Biochemist: The target is an endonuclease domain-containing protein from Bacillota.

Target sequence: MTGKHNKELTPIARRLRKDMTKEERHLWYDFLRGYPIRFLRQKVVGKYVVDFYCAAANLVVELDGSQHFEDAGRVCDAARTKFLQKYGLRVLRFANNDVMKNFEGVCTAIDKAVQEGMELLP

Starting nanobody, numbered sequentially: QLQLVESGGGLVQAGGSMRLSCAASGSFKTSTWGWHRQAPGKQRELVAAIFLGTYTMDDSVKGRFTISRDNTKNTVYLQMNSLKVEDTAVYYCARSDPFNLSEFTYWGQGTQVTVSS

Structural biologist: All structures and binding outcomes here are predictions from a modeled interface, not measurements.

Biochemist: What does P98M+S102I in the binder's CDR3 do?

Structural biologist: It is predicted to weaken binding sharply. P98 only grazes target F103, but S102 hydrogen-bonds to the backbone of target Y29 and D30 and rests against D30, F31 and R33. Losing its hydroxyl may matter, though the variant has no reliable pose and the edits aren't separated.

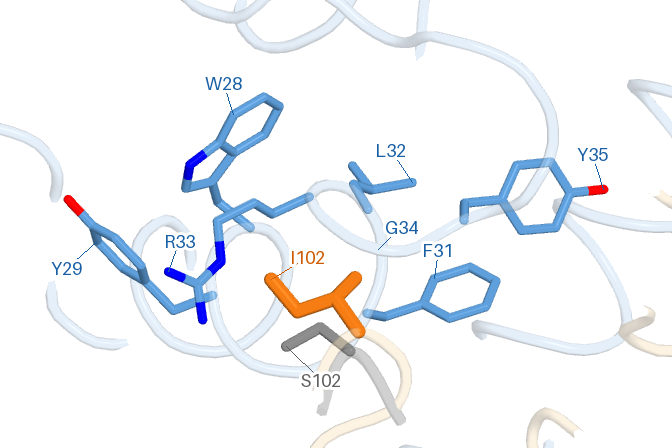
S102I overlaid on the earlier pose near target Y29, F31 and R33, with the old side chain gray, the new one orange and target residues blue. Only one of the repeated predictions is pictured each time, with dashes for its possible hydrogen bonds; some don't hold up in repeat predictions, and the text doesn't count them.

Biochemist: And F99Y?

Structural biologist: That is expected to help, and it becomes the baseline. Tyrosine adds a hydroxyl to this CDR3 ring, but both versions merely brush target H26 and D30, so the contacts don't explain the gain.

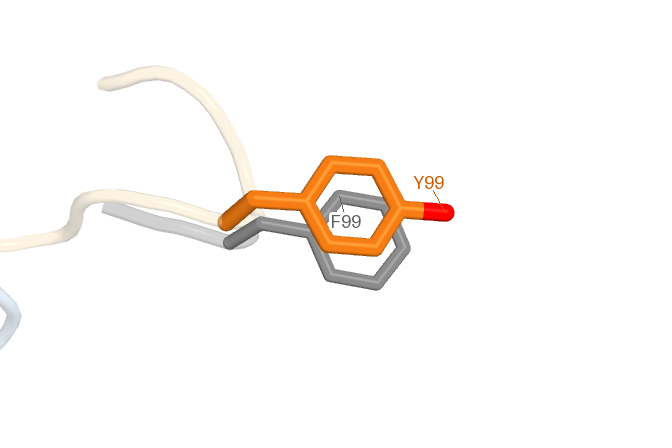
F99Y, with no target residue near enough to draw.

Biochemist: What about G53S+Y55T in CDR2?

Structural biologist: The pair is expected to hurt badly. G53 lightly touches target D111 and Q115, and Y55 skims target P36 and I37. The variant cannot be placed confidently, and such faint contacts leave the cause unclear.

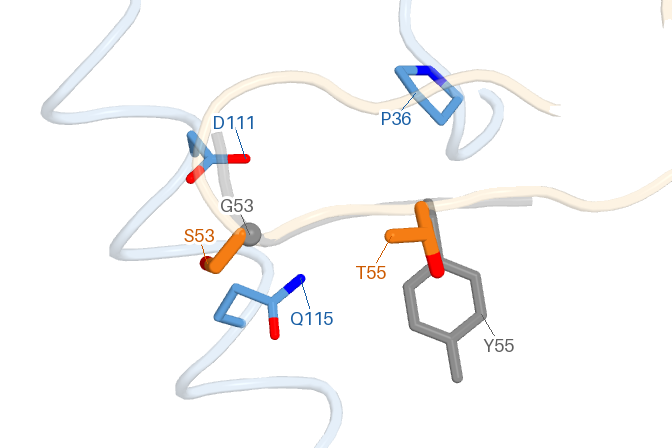
G53S+Y55T beside target P36, D111 and Q115.

Biochemist: How does F51W+G53L fare?

Structural biologist: Predicted binding weakens greatly. F51 in CDR2 nestles among target F31, Y35, P36, C107 and D111, with G53 also near D111. Enlarging both may crowd the site, but there is no dependable pose to confirm it.

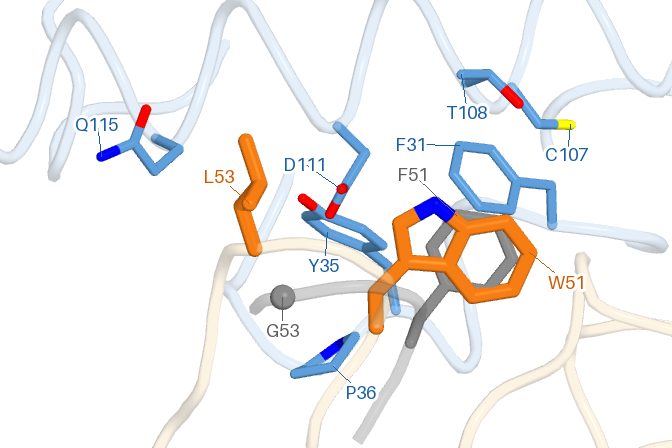
F51W+G53L among target F31, Y35, P36, C107 and D111.

Biochemist: And a smaller residue there, F51V?

Structural biologist: This is also expected to hurt a lot, and no convincing pose emerges. In this baseline, valine may be too short to cover the largely nonpolar patch under the phenylalanine.

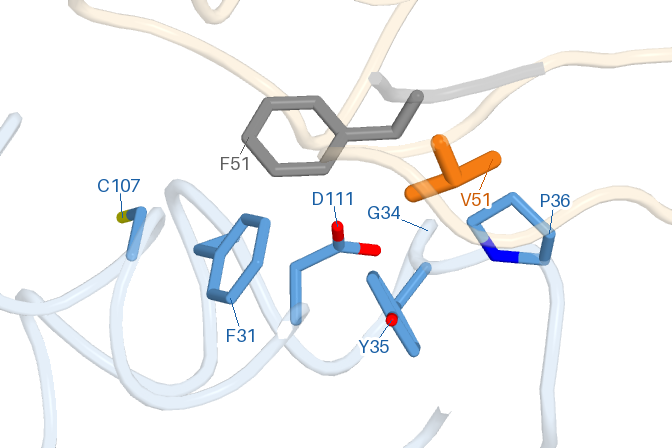
F51V overlaid on the earlier pose, near target F31, Y35, P36 and C107.

Biochemist: What happens with F51V+P98T?

Structural biologist: Together they are predicted to strengthen binding greatly, and both join F99Y in the baseline. The pose shifts. V51 touches only target Y35 and P36, while T98 meets target D30, where proline had no steady contact. Binder L52 now covers target F31 and C107, and the backbone of G53 hydrogen-bonds to target D111. In exchange, binder T30 stops packing against target E104, and T54 against target Y35 and I37.

Since F51V alone fares poorly, P98T makes the difference alongside valine, perhaps because removing proline lets CDR3 settle differently. P98T is never tried alone, so valine's share is unknown.

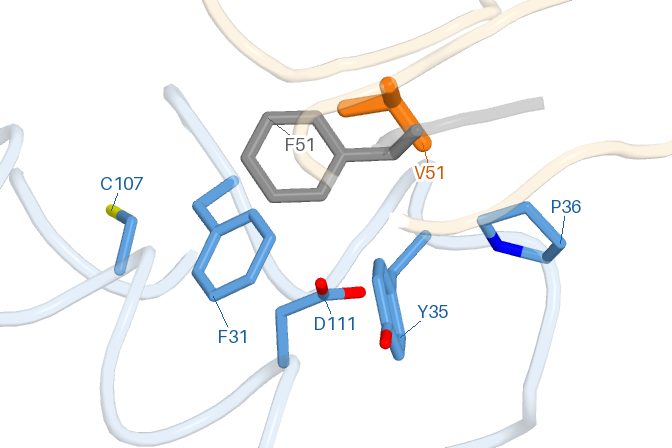
F51V with target F31, Y35, P36, C107 and D111.

Biochemist: From there, what does T54S+T98I do?

Structural biologist: It is expected to hurt substantially. S54 keeps threonine's hydrogen bonds to target Y35, D111 and Q115, and I98 still meets target D30. Elsewhere, binder N100 trades target D30 for F31, L52 leaves target T108, and L101 leaves target P36. Those rearrangements may be the cost, but neither edit can be singled out.

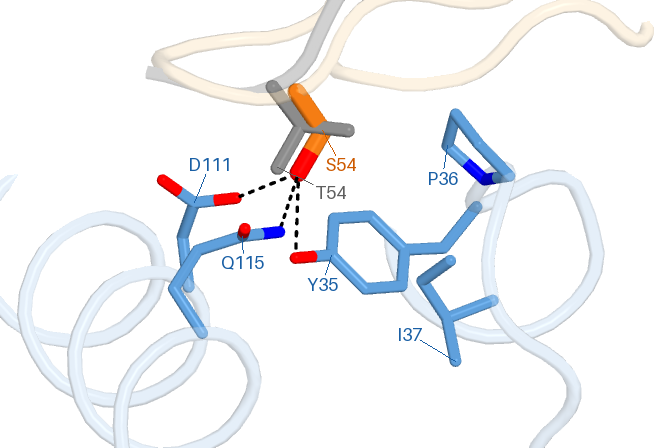
T54S near target Y35, P36, D111 and Q115.

Biochemist: How about L52Y?

Structural biologist: Binding is predicted to weaken markedly. Tyrosine retains leucine's contacts with target F31, C107, T108 and D111 and adds a hydrogen bond to target E104. However, binder T54 loses its bond to target Q115, while T98's packing and Y99's backbone bond with target D30 both disappear. The larger ring may nudge both loops out of position.

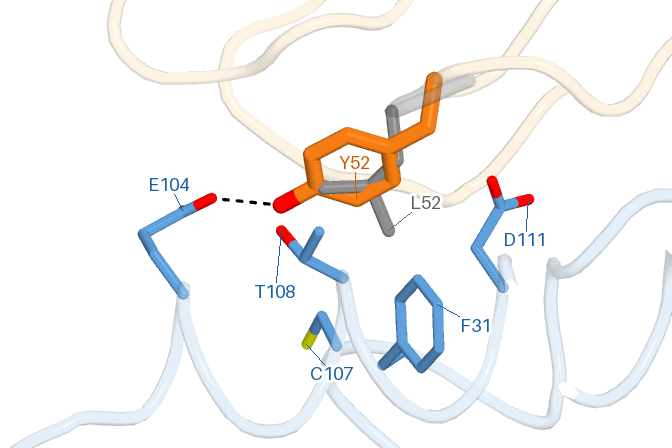
L52Y among target F31, E104, C107, T108 and D111.

Biochemist: What does the binder's F104W change?

Structural biologist: Predicted binding is about the same, so the baseline stays. Neither ring at this CDR3 position makes steady contact with the target, which fits that indifference.

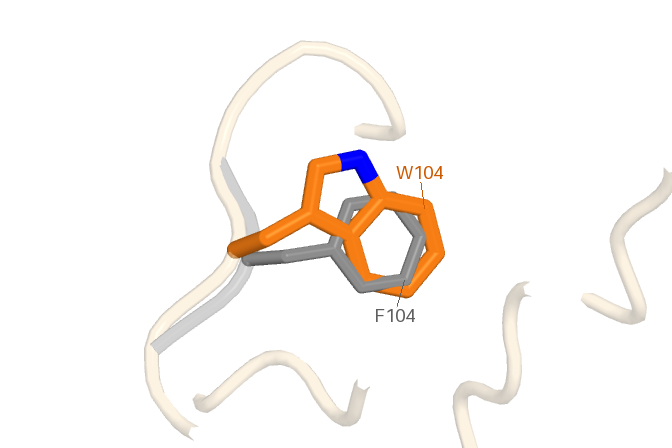
F104W, with no target residue within drawing range.

Biochemist: And G53S+T54S?

Structural biologist: This step is expected to hurt considerably. The hydrogen bonds at both positions survive, and S53 adds another to target D111. Yet packing is lost between binder L52 and target T108, binder T56 and target P36, and binder T98 and target D30. The extra bond apparently cannot repay a looser fit.

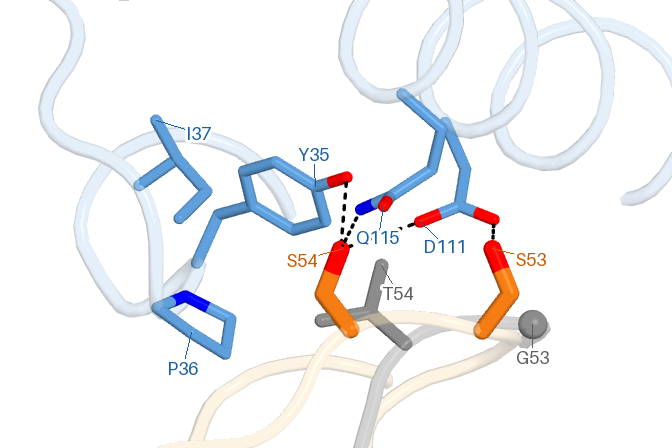
G53S+T54S beside target Y35, P36, D111 and Q115.

Biochemist: What comes of L52W?

Structural biologist: It is predicted to weaken binding severely. Leucine fits against target F31 and the helix bearing C107, T108 and D111, whereas tryptophan yields no trustworthy pose. Its rigid double ring is plausibly too bulky there.

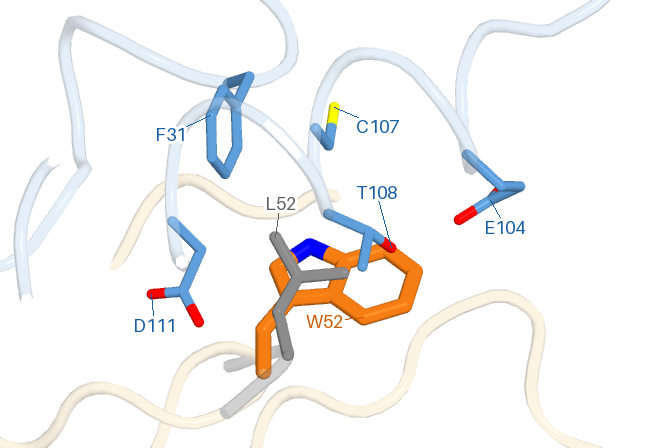
L52W near target F31, C107, T108 and D111.

Biochemist: How does T54A do?

Structural biologist: Alanine is expected to hurt a great deal. It lies against target Y35 and P36, but the hydrogen bonds to Y35, D111 and Q115 vanish, suggesting that the hydroxyl anchors CDR2. Binder L52 also loses target T108, and T98's packing and Y99's backbone bond with target D30 go too.

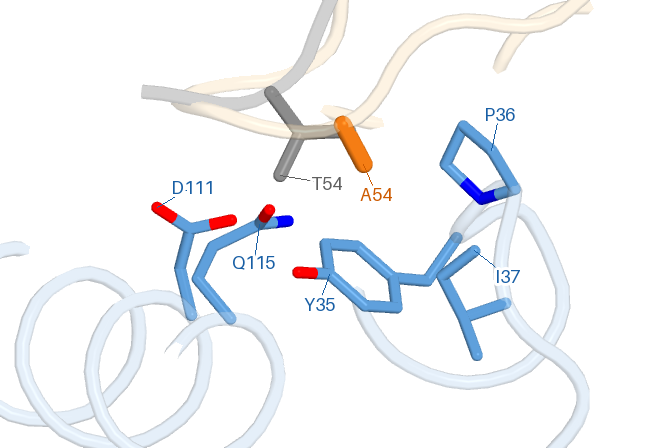
T54A with target Y35, P36, D111 and Q115.

Biochemist: And T54A+N100H?

Structural biologist: Again, binding is predicted to weaken greatly. In the baseline, N100 hydrogen-bonds to the backbone of target Y29 and sits against D30 and G34. The variant has no reliable placement, and since T54A is already damaging alone, histidine's own effect is unknown.

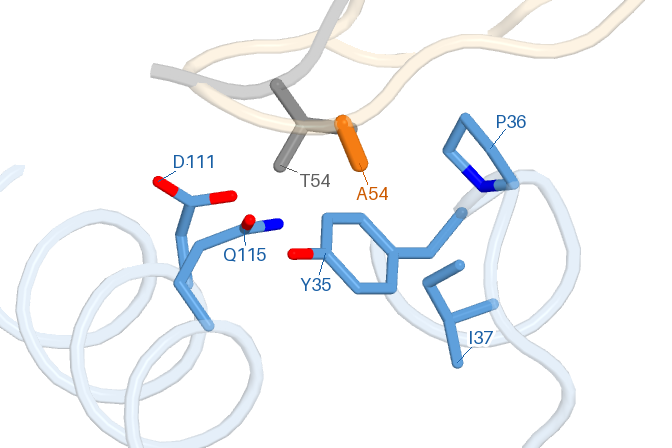
T54A beside target Y35, I37, D111 and Q115.

Biochemist: What about V51I?

Structural biologist: That small addition is expected to hurt heavily. Isoleucine keeps target P36 but swaps Y35 for F31, and binder Y99 gains a hydrogen bond to target E104. It may intrude where binder L52 now sits, though the contacts don't clearly explain so large a loss.

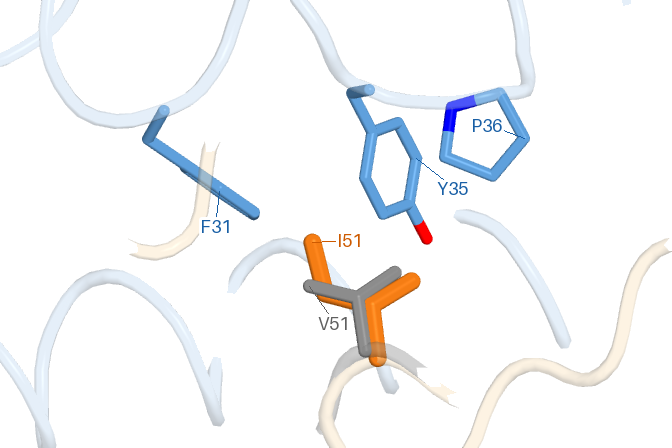
V51I against target F31, Y35 and P36.

Biochemist: What does N100S+F104W give?

Structural biologist: It is predicted to weaken binding. S100 still touches target G34 but loses the bond to Y29 and the contact with D30, while binder W104 has no steady partner. Because F104W alone is neutral, the likely cause is serine's shorter reach.

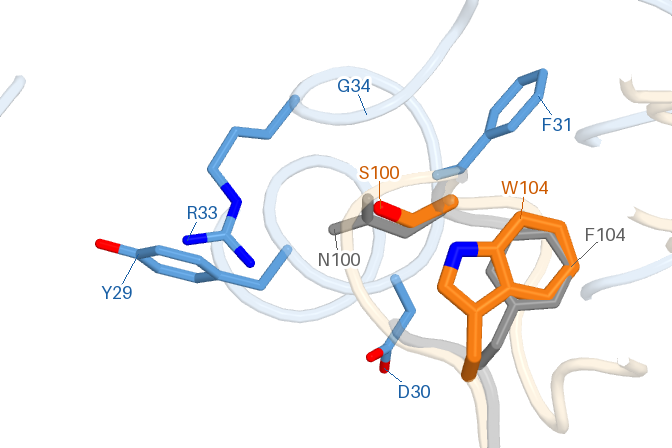
N100S+F104W with target Y29, D30 and G34.

Biochemist: And V51L+N100G?

Structural biologist: These are expected to hurt severely. L51 keeps target Y35 but loses P36, and G100 gives up the bond to target Y29 and only skims the surface. Binder E103 no longer sits near the like-charged target D30, but any relief seems outweighed. Either edit could be responsible.

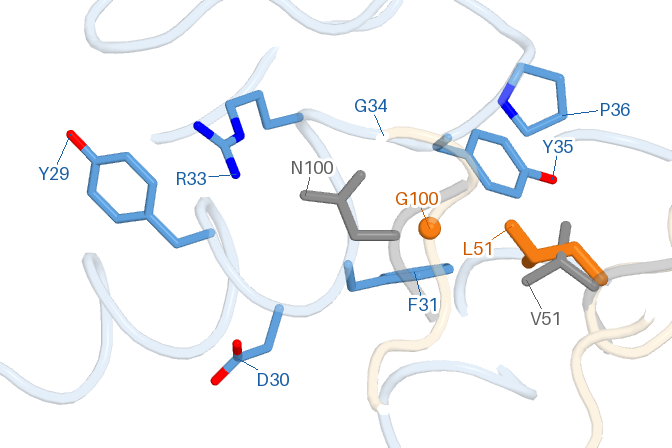
V51L+N100G near target Y29, D30, G34, Y35 and P36.

Biochemist: How does L52H turn out?

Structural biologist: Predicted binding weakens sharply, with no credible pose. A polar ring probably replaces leucine poorly against target F31 and C107. Along with tyrosine and tryptophan, it suggests that this spot prefers an aliphatic shape.

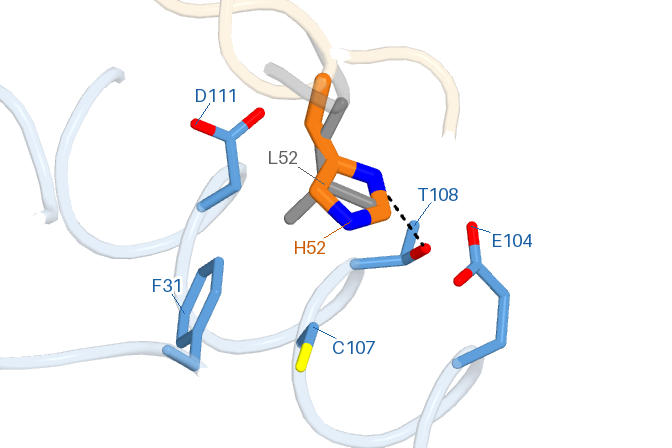
L52H among target F31, C107, T108 and D111.

Biochemist: Which design is best overall?

Structural biologist: The baseline carrying F51V+P98T+F99Y, which is predicted to bind far more strongly than the start.

Its sequence: QLQLVESGGGLVQAGGSMRLSCAASGSFKTSTWGWHRQAPGKQRELVAAIVLGTYTMDDSVKGRFTISRDNTKNTVYLQMNSLKVEDTAVYYCARSDTYNLSEFTYWGQGTQVTVSS

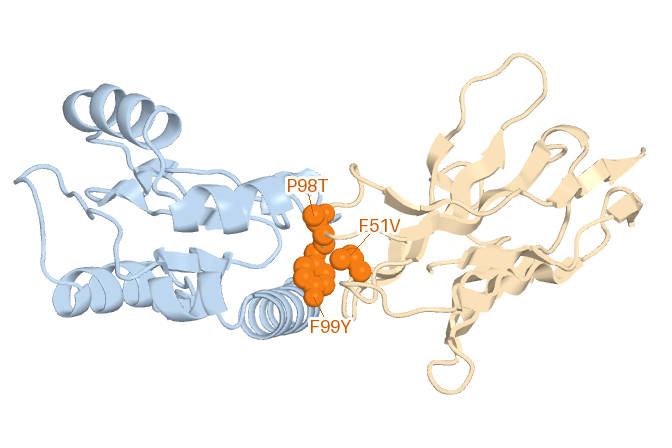
The whole final complex, with the target pale blue, the binder pale orange and side chains that differ from the start as orange spheres.

Biochemist: So what does this target want from a binder?

Structural biologist: The predictions favor a compact CDR2. Valine at 51, paired with threonine at 98, rests on target Y35 and P36, and leucine at 52 spans target F31 and the C107 helix. Glycine at 53 offers its backbone to target D111, threonine at 54 hydrogen-bonds to target Y35, D111 and Q115, and T56 leans on target P36.

In CDR3, they favor T98 against target D30 and tyrosine at 99, which in the shifted pose lies on target F31, F103, E104 and C107. Asparagine at 100 reaches the backbone of target Y29, while binder Y99 and L101 pair backbone to backbone with target D30 and G34, respectively.

They disfavor rings at 52, enlarging valine at 51, removing the hydroxyl at 54 and shortening 100. An added hydrogen bond is not expected to help when it comes at the expense of the existing fit across both loops.